# Mutations in a minibinder against an SRPBCC family protein

The target was an SRPBCC family protein from Streptomyces.

Target sequence: MPTLEEQIDITAPGDVVWDHLHQVEDYPRFVGGVREARREGTSGVHMDLETSGGMARGLDAATTDLRPNETMTWRTTETPHLSGSVSLLPIDSTHTRMQLRMDYDPGEAHNAFGGPKGFAQSSAIERTVREDLHQFKDLVEQAHPTT

Starting binder sequence: SKWSFFDYIFYDEAVAALVRLRERARRGEGPEEVRRRAREAARFLRGMLKKEPDEDARRLYEEHRALANS

The two are predicted to dock like this:
């Protein structure tokens, strides 16, 4: 099963980064393709996606704060089958390393039309995820400048 | 790339859909539903191609268009 792993260092305390991860309504600001996101219940997140061609699609995920302020896990509740974790490691009182791991099951797609494009066979998706991580970094750092 | 993370994920769904829709078409099962789903996939892929050209996506688009017009 393809796995994507990325990390980024953010100039902010770990608890600040953690709080931003839980501001689900801000996900459209840094997660490409998400038009709107909202919390549903204690552990649910609903996302309205805008795919290419103007096709709207909903996606539901469940989250678990496995270790509060340190590790959150998540998985989609229906297709596409995605899951992963976000882990925070304090480097010092003003710097946090965020590590993202995602797992994806492309199903029957992997043998045709350049597929799967989702993971591992495409440096483009890795670049896209890294760009989203940089947008998150910028969001957090702009909201909490270190002086 | 101008494609989002979810564009890549849904691209893979469109590949898998082509396989399943071809099989249903070959068996004559649900021809209106086959055409409808193929049109939806083609619309998505046309949108991807408007953002960024890609030979694989173009070929996939044309296969779904063919099913939609079958």
């Amino acid at each position: 099963m393809p796995t994507l792993e990325e990390q980024i260092d953010i100039t902010a305390p770990g608890d600040v980064v953690w709080d931003h991860l839980h501001q689900v309504e801000d996900y459209p600001r840094f997660v490409g393709g998400v038009r709107e996101a909202r919390r549903e219940g204690t552990s649910g997140v609903h996302m309205d996606l805008e795919t290419s061609g103007g096709m709207a699609r909903g996606l539901d995920a469940a989250t678990t704060d496995l270790r509060p302020n340190e590790t959150m896990t998540w998985r989609t509740t229906e297709t596409p089958h995605l899951s992963g974790s976000v882990s925070l490691l304090p480097i010092d009182s003003t710097h946090t390393r965020m590590q993202l791991r995602m797992d994806y099951d492309p199903g029957e797609a992997h043998n045709a039309f350049g597929g799967p494009k989702g993971f591992a066979q495409s440096s483009a998706i890795e670049r896209t995820v890294r760009e989203d991580l940089h947008q998150f970094k910028d969001l957090v750092e702009q909201a909490h400048p270190t002086t | 790339s101008k494609w989002s993370f979810f564009d890549y994920i849904f691209y893979d769904e469109a590949v898998a859909a082509l396989v399943r829709l071809r099989e249903r078409a070959r068996r004559g099962e649900g021809p209106e539903e086959v055409r409808r789903r193929a049109r939806e996939a083609a619309r998505f892929l046309r949108g991807m191609l408007k953002k960024e050209p890609d030979e694989d996506a173009r070929r996939l688009y044309e296969e779904h268009r063919a099913l939609a017009n079958s």

All structures and effects on binding were computational predictions rather than measurements.

## Round 1: E13M

E13M gave a tighter predicted binder than the starting design and became the reference. In the binder's first helix, E13 had formed a salt bridge with target R57, whereas M13 packed against target loop residues T79 and P80. Binder F6 also gained contact with target G33 and V34. Nonpolar packing here apparently outweighed the lost charge pair.

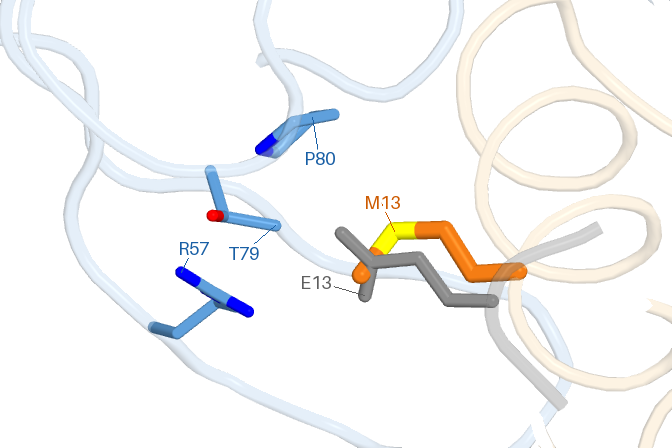
E13M near target R57, T79 and P80, with the old side chain gray, the new one orange and target residues blue. Only one of the repeated predictions is pictured each time, with dashes for its possible hydrogen bonds; only those that persist from model to model count as bonds in the text.

## Round 2: D12N

D12N seemed to leave predicted affinity intact and was not kept. D12, also in the first helix, had packed against and hydrogen-bonded to target Y104. N12 instead met target A120 and bonded to its backbone, suggesting that the negative charge was dispensable.

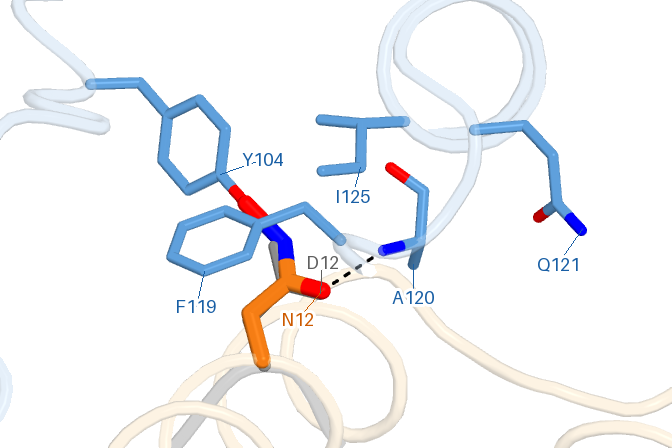
D12N with target Y104, F119, A120, Q121 and I125.

## Round 3: V19Y

V19Y left the design about as good a predicted binder as the reference and was set aside. Further along the first helix, V19 had touched target A112, while the larger tyrosine reached target P116. One packing contact replaced another without evident benefit.

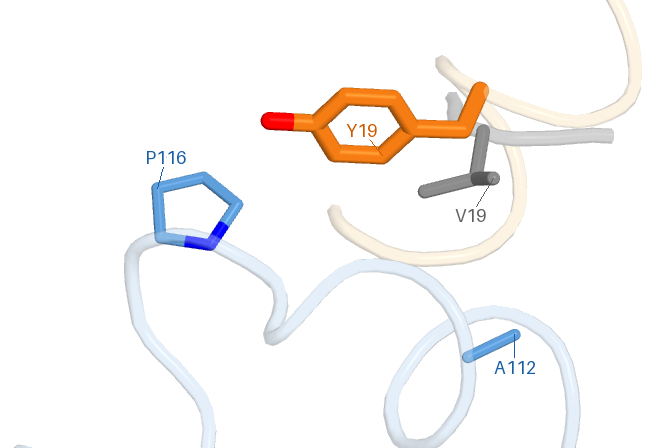
V19Y beside target A112 and P116.

## Round 4: F5N

In this model, F5N appeared to make the binder far worse at binding the target, and it was discarded. F5, early in the first helix, had rested among target L82, M102, I125 and V129. The mutant could not be placed reliably, probably because a small polar amide was a poor substitute for a phenyl ring in this hydrophobic pocket.

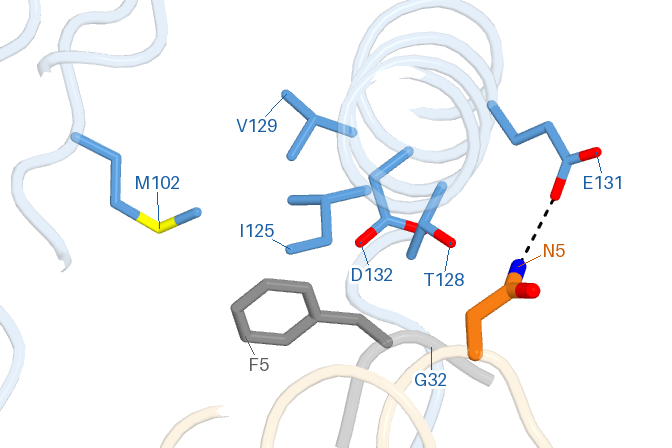
F5N with target residues including M102, I125 and V129.

## Round 5: D12L

When D12L was modeled, the stability of the complex was essentially unaffected, and the reference stood. Leucine gave up the hydrogen bond to target Y104 but packed against that residue and target P106, Q121 and I125. As with D12N, alternative contacts seemed to compensate for the aspartate.

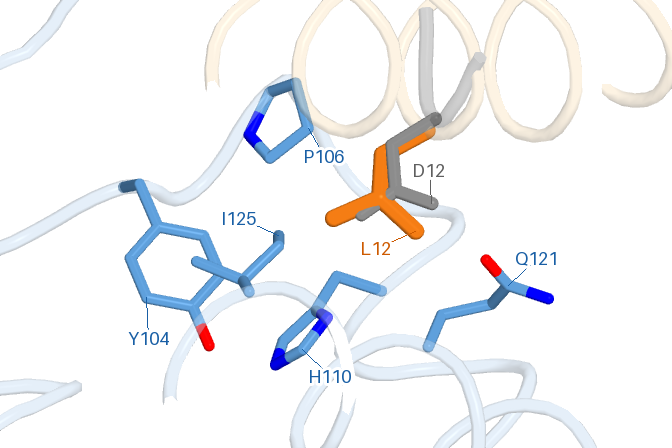
D12L among target Y104, P106, H110, Q121 and I125.

## Round 6: Y8K

With Y8K, the binder's engagement with the target was predicted to be enhanced, making this the new reference. Y8, in the first helix, had lain against target Q121, A124, I125 and T128. K8 retained the packing on A124 and I125, added target F119 and hydrogen-bonded to T128. Binder W3 and Y11 also met F119. A flexible chain with a polar tip may have suited this helical surface better than a ring.

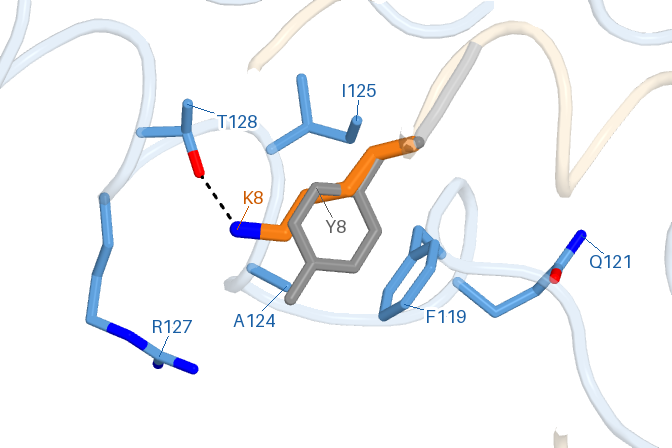
Y8K with target residues including F119, A124, I125 and T128.

## Round 7: S4T, F5Y and A16P

S4T, F5Y and A16P were evaluated together, yielding a far looser predicted binder that was dropped. Binder S4, in the N-terminal loop, had touched target G32, F5 had occupied the hydrophobic pocket, and A16, in the first helix, had touched target A109. No dependable complex emerged, and this round alone could not separate the mutations' effects.

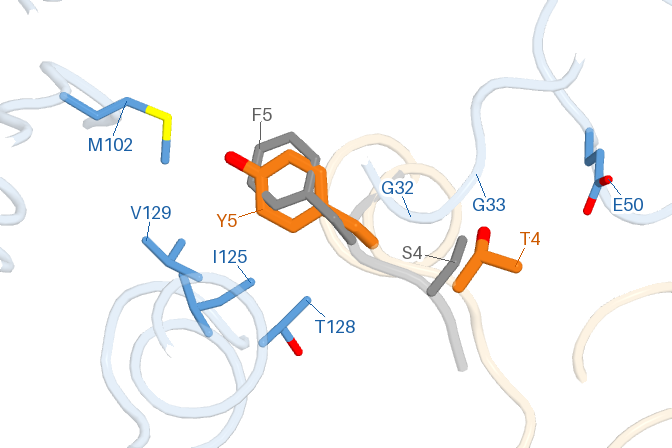
S4T and F5Y with target residues including G32, M102 and V129.

## Round 8: F5Y

F5Y alone seemed to diminish predicted affinity sharply and was not retained. Y5 still contacted target M102 and V129 and reached I125, but lost L82. Its binder neighbor F6 also lost a backbone hydrogen bond to target G32. The pocket apparently accommodated a hydroxyl poorly, consistent with its response to asparagine. This mutation could by itself have accounted for round 7.

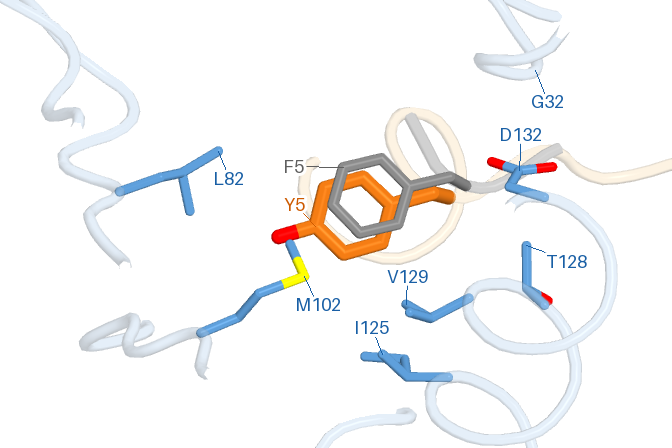
F5Y with target residues including L82, M102, I125 and V129.

## Round 9: D12R, V15F and F44H

D12R, V15F and F44H left the design a much weaker predicted binder, so none was kept. R12 lost target Y104 and lay against target P116, A120 and I125. F15, in the first helix, moved from target A109 to N111 and G114 through P116. In the second helix, H44 only grazed target T51 and S52, where F44 had packed. Hydrogen bonds from binder D7 and K51 to target S52 were also lost. No single mutation could be blamed.

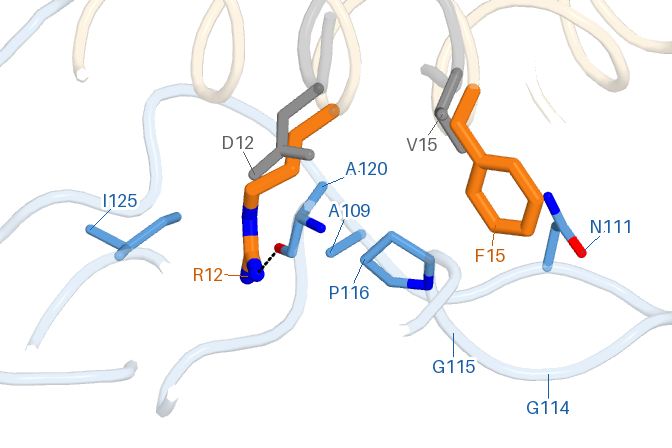
D12R and V15F with target residues including A109, P116, A120 and I125.

## Round 10: A16N

In this model, A16N appeared to leave binding no better or worse, and the reference was unchanged. N16 exchanged alanine's contact with target A109 for a hydrogen bond to the backbone of target P106. That gain may have been offset by binder M48 and K51 losing their contacts with target S52.

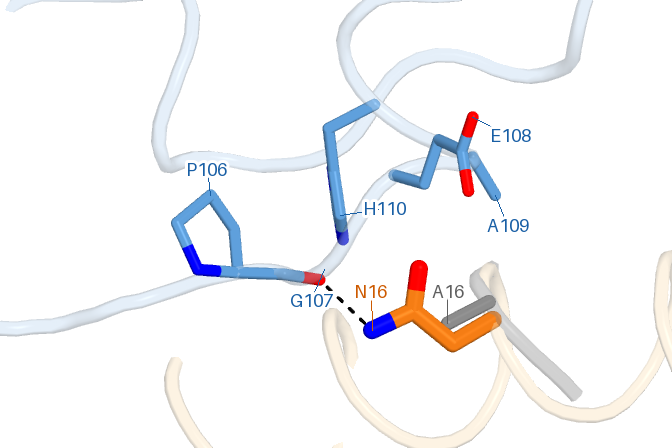
A16N beside target P106 through H110.

## Round 11: W3M

When W3M was modeled, the complex was destabilized, and the mutation was rejected. W3, in the N-terminal loop, had packed against target F119, whereas M3 merely brushed target S52. Binder K51 also lost its hydrogen bond to S52. The indole probably offered aromatic packing that methionine did not replace.

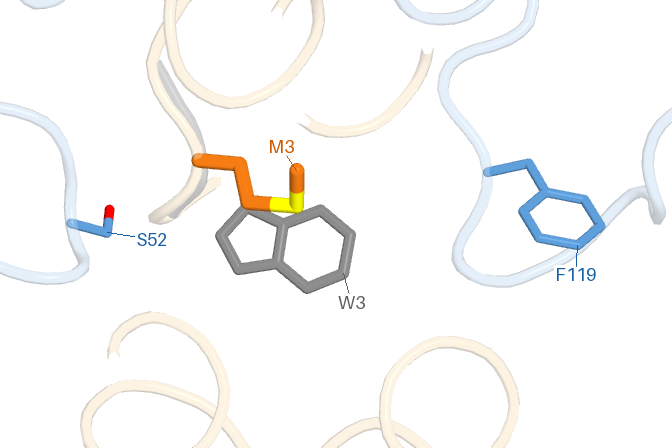
W3M with target S52 and F119.

## Round 12: F5Y, F6R and D12Y

With F5Y, F6R and D12Y combined, predicted engagement was severely impaired, and the set was discarded. No reliable binding geometry was obtained. F6 had packed against target G33, V34, L49 and L59, a nonpolar patch unlikely to welcome arginine, and D12 had bonded to target Y104 and nearby backbone. Because F5Y was already damaging alone, the other mutations' effects remained unresolved.

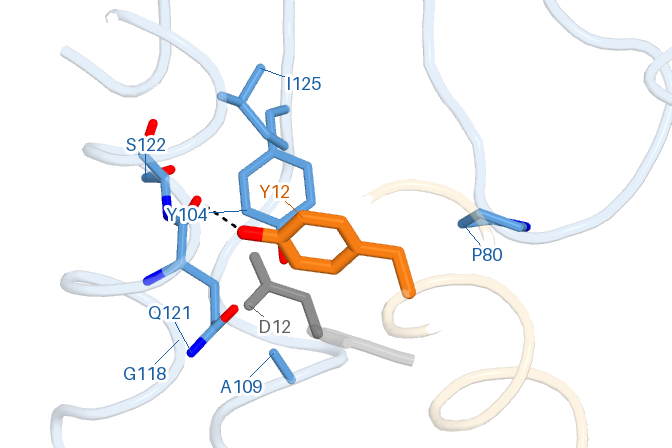
D12Y with target residues including P80, Y104, Q121 and I125.

## Round 13: Y11K

Y11K produced a looser predicted binder than the reference and was not adopted. In the first helix, Y11 had packed against target F119, while K11 hydrogen-bonded to target Q121. Binder W3 and K8 also lost F119, and K8 now sat near the like-charged target R127. Lost packing and charge repulsion plausibly outweighed the new bond.

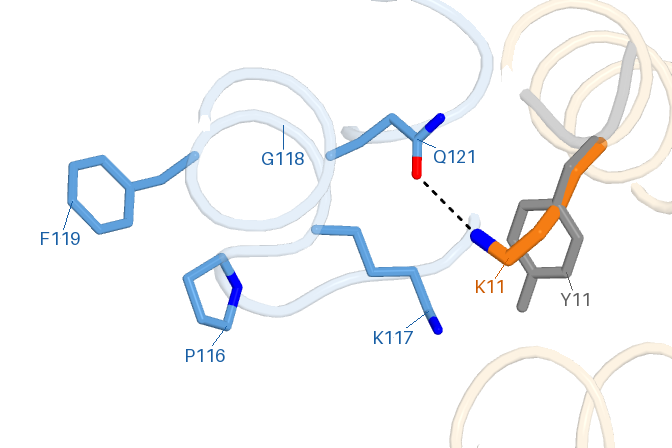
Y11K with target residues including F119 and Q121.

## Round 14: K8E

K8E seemed to enhance predicted affinity and became the reference. E8 gave up lysine's hydrogen bond to target T128 but formed a salt bridge with target R127 and hydrogen bonds with target Q121, while still touching A124. Binder S1 also bonded to R127. Both lysine and glutamate offered a flexible polar chain, but glutamate's charge probably matched R127 better. Binder W3 and Y11 lost target F119, so that packing was evidently not essential.

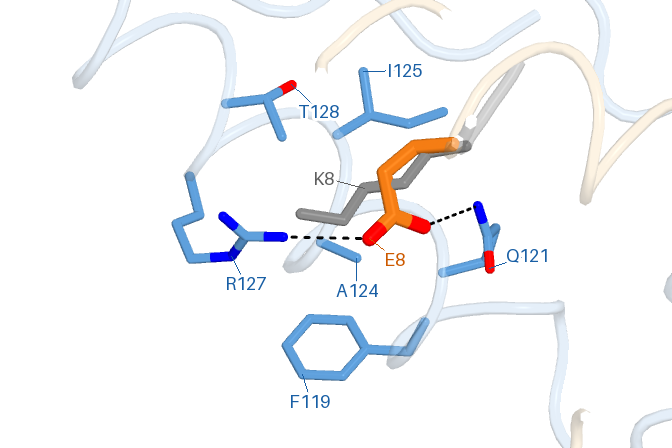
K8E with target residues including Q121, A124, R127 and T128.

## Round 15: S4T, A16P and E40R

S4T, A16P and E40R made the design a stronger predicted binder, and all were carried into the reference. T4 kept the contact with target G32, and P16 packed against target A109, which alanine had only skimmed in the preceding reference. In the second helix, E40 had lacked a stable contact, whereas R40 lay against target M55, as did binder R43. Added packing may have helped, but no mutation was isolated. The result further implicated F5Y in round 7.

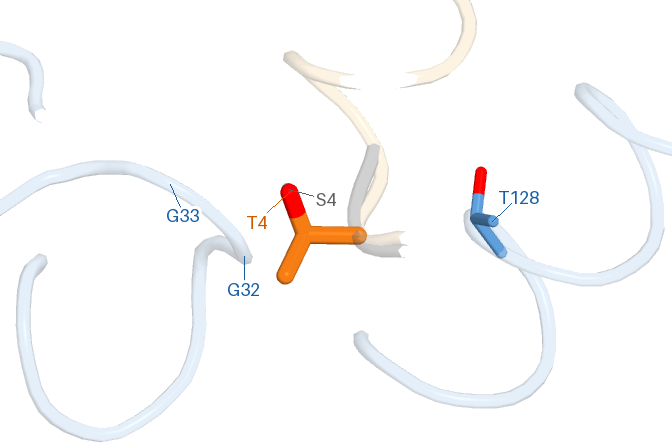
S4T beside target G32, G33 and T128.

## Round 16: D7K

In this model, D7K appeared to make binding far worse, and it was not kept. D7, in the first helix, had hydrogen-bonded to target S52, including its backbone. The mutant had no trustworthy placement, probably because a longer, positive side chain could not take over the carboxylate's role as an acceptor.

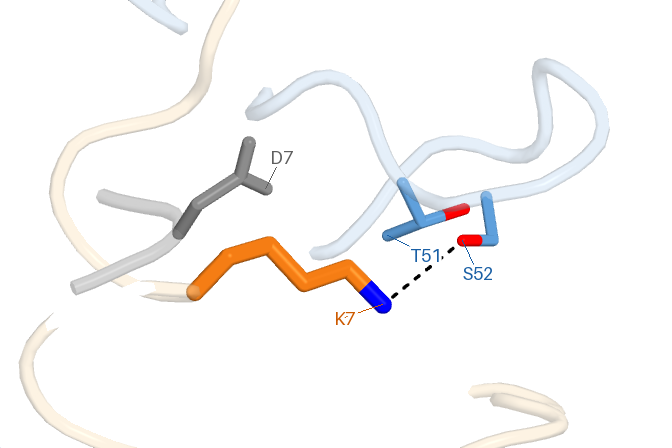
D7K beside target T51 and S52.

## Final design

The best design came from round 15 and differed from the start by S4T, Y8E, E13M, A16P and E40R. Its interface was confidently modeled, and its predicted binding was far better than that of the starting design.

Final binder sequence: SKWTFFDEIFYDMAVPALVRLRERARRGEGPEEVRRRARRAARFLRGMLKKEPDEDARRLYEEHRALANS

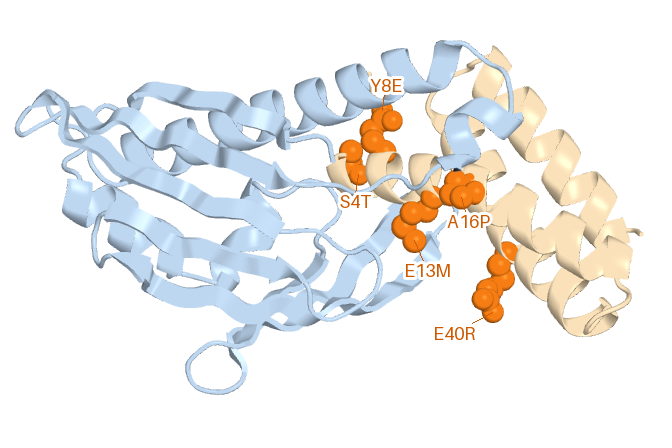
The final complex, with the target pale blue, the binder pale orange and side chains differing from the start as orange spheres.

## What the predictions favored

The binder's first helix carried most of the interface. The predictions favored phenylalanine at binder position 5, against target L82, M102, I125 and V129, and aspartate at position 7, bonded to target S52. They also favored glutamate at position 8, facing target Q121 and R127, and a nonpolar methionine at position 13, against target T79 and P80. Binder F6, I9 and F10 supplied further hydrophobic packing, although none was varied alone. In the second helix, R40, R43 and F44 covered target M55.

Binder positions 12, 16 and 19 tolerated the single substitutions tried. The changes to avoid were polar groups at position 5, even an added hydroxyl, and lysine at position 7. Replacing binder W3 with methionine or Y11 with lysine was also unfavorable, though both were tested only while position 8 held lysine.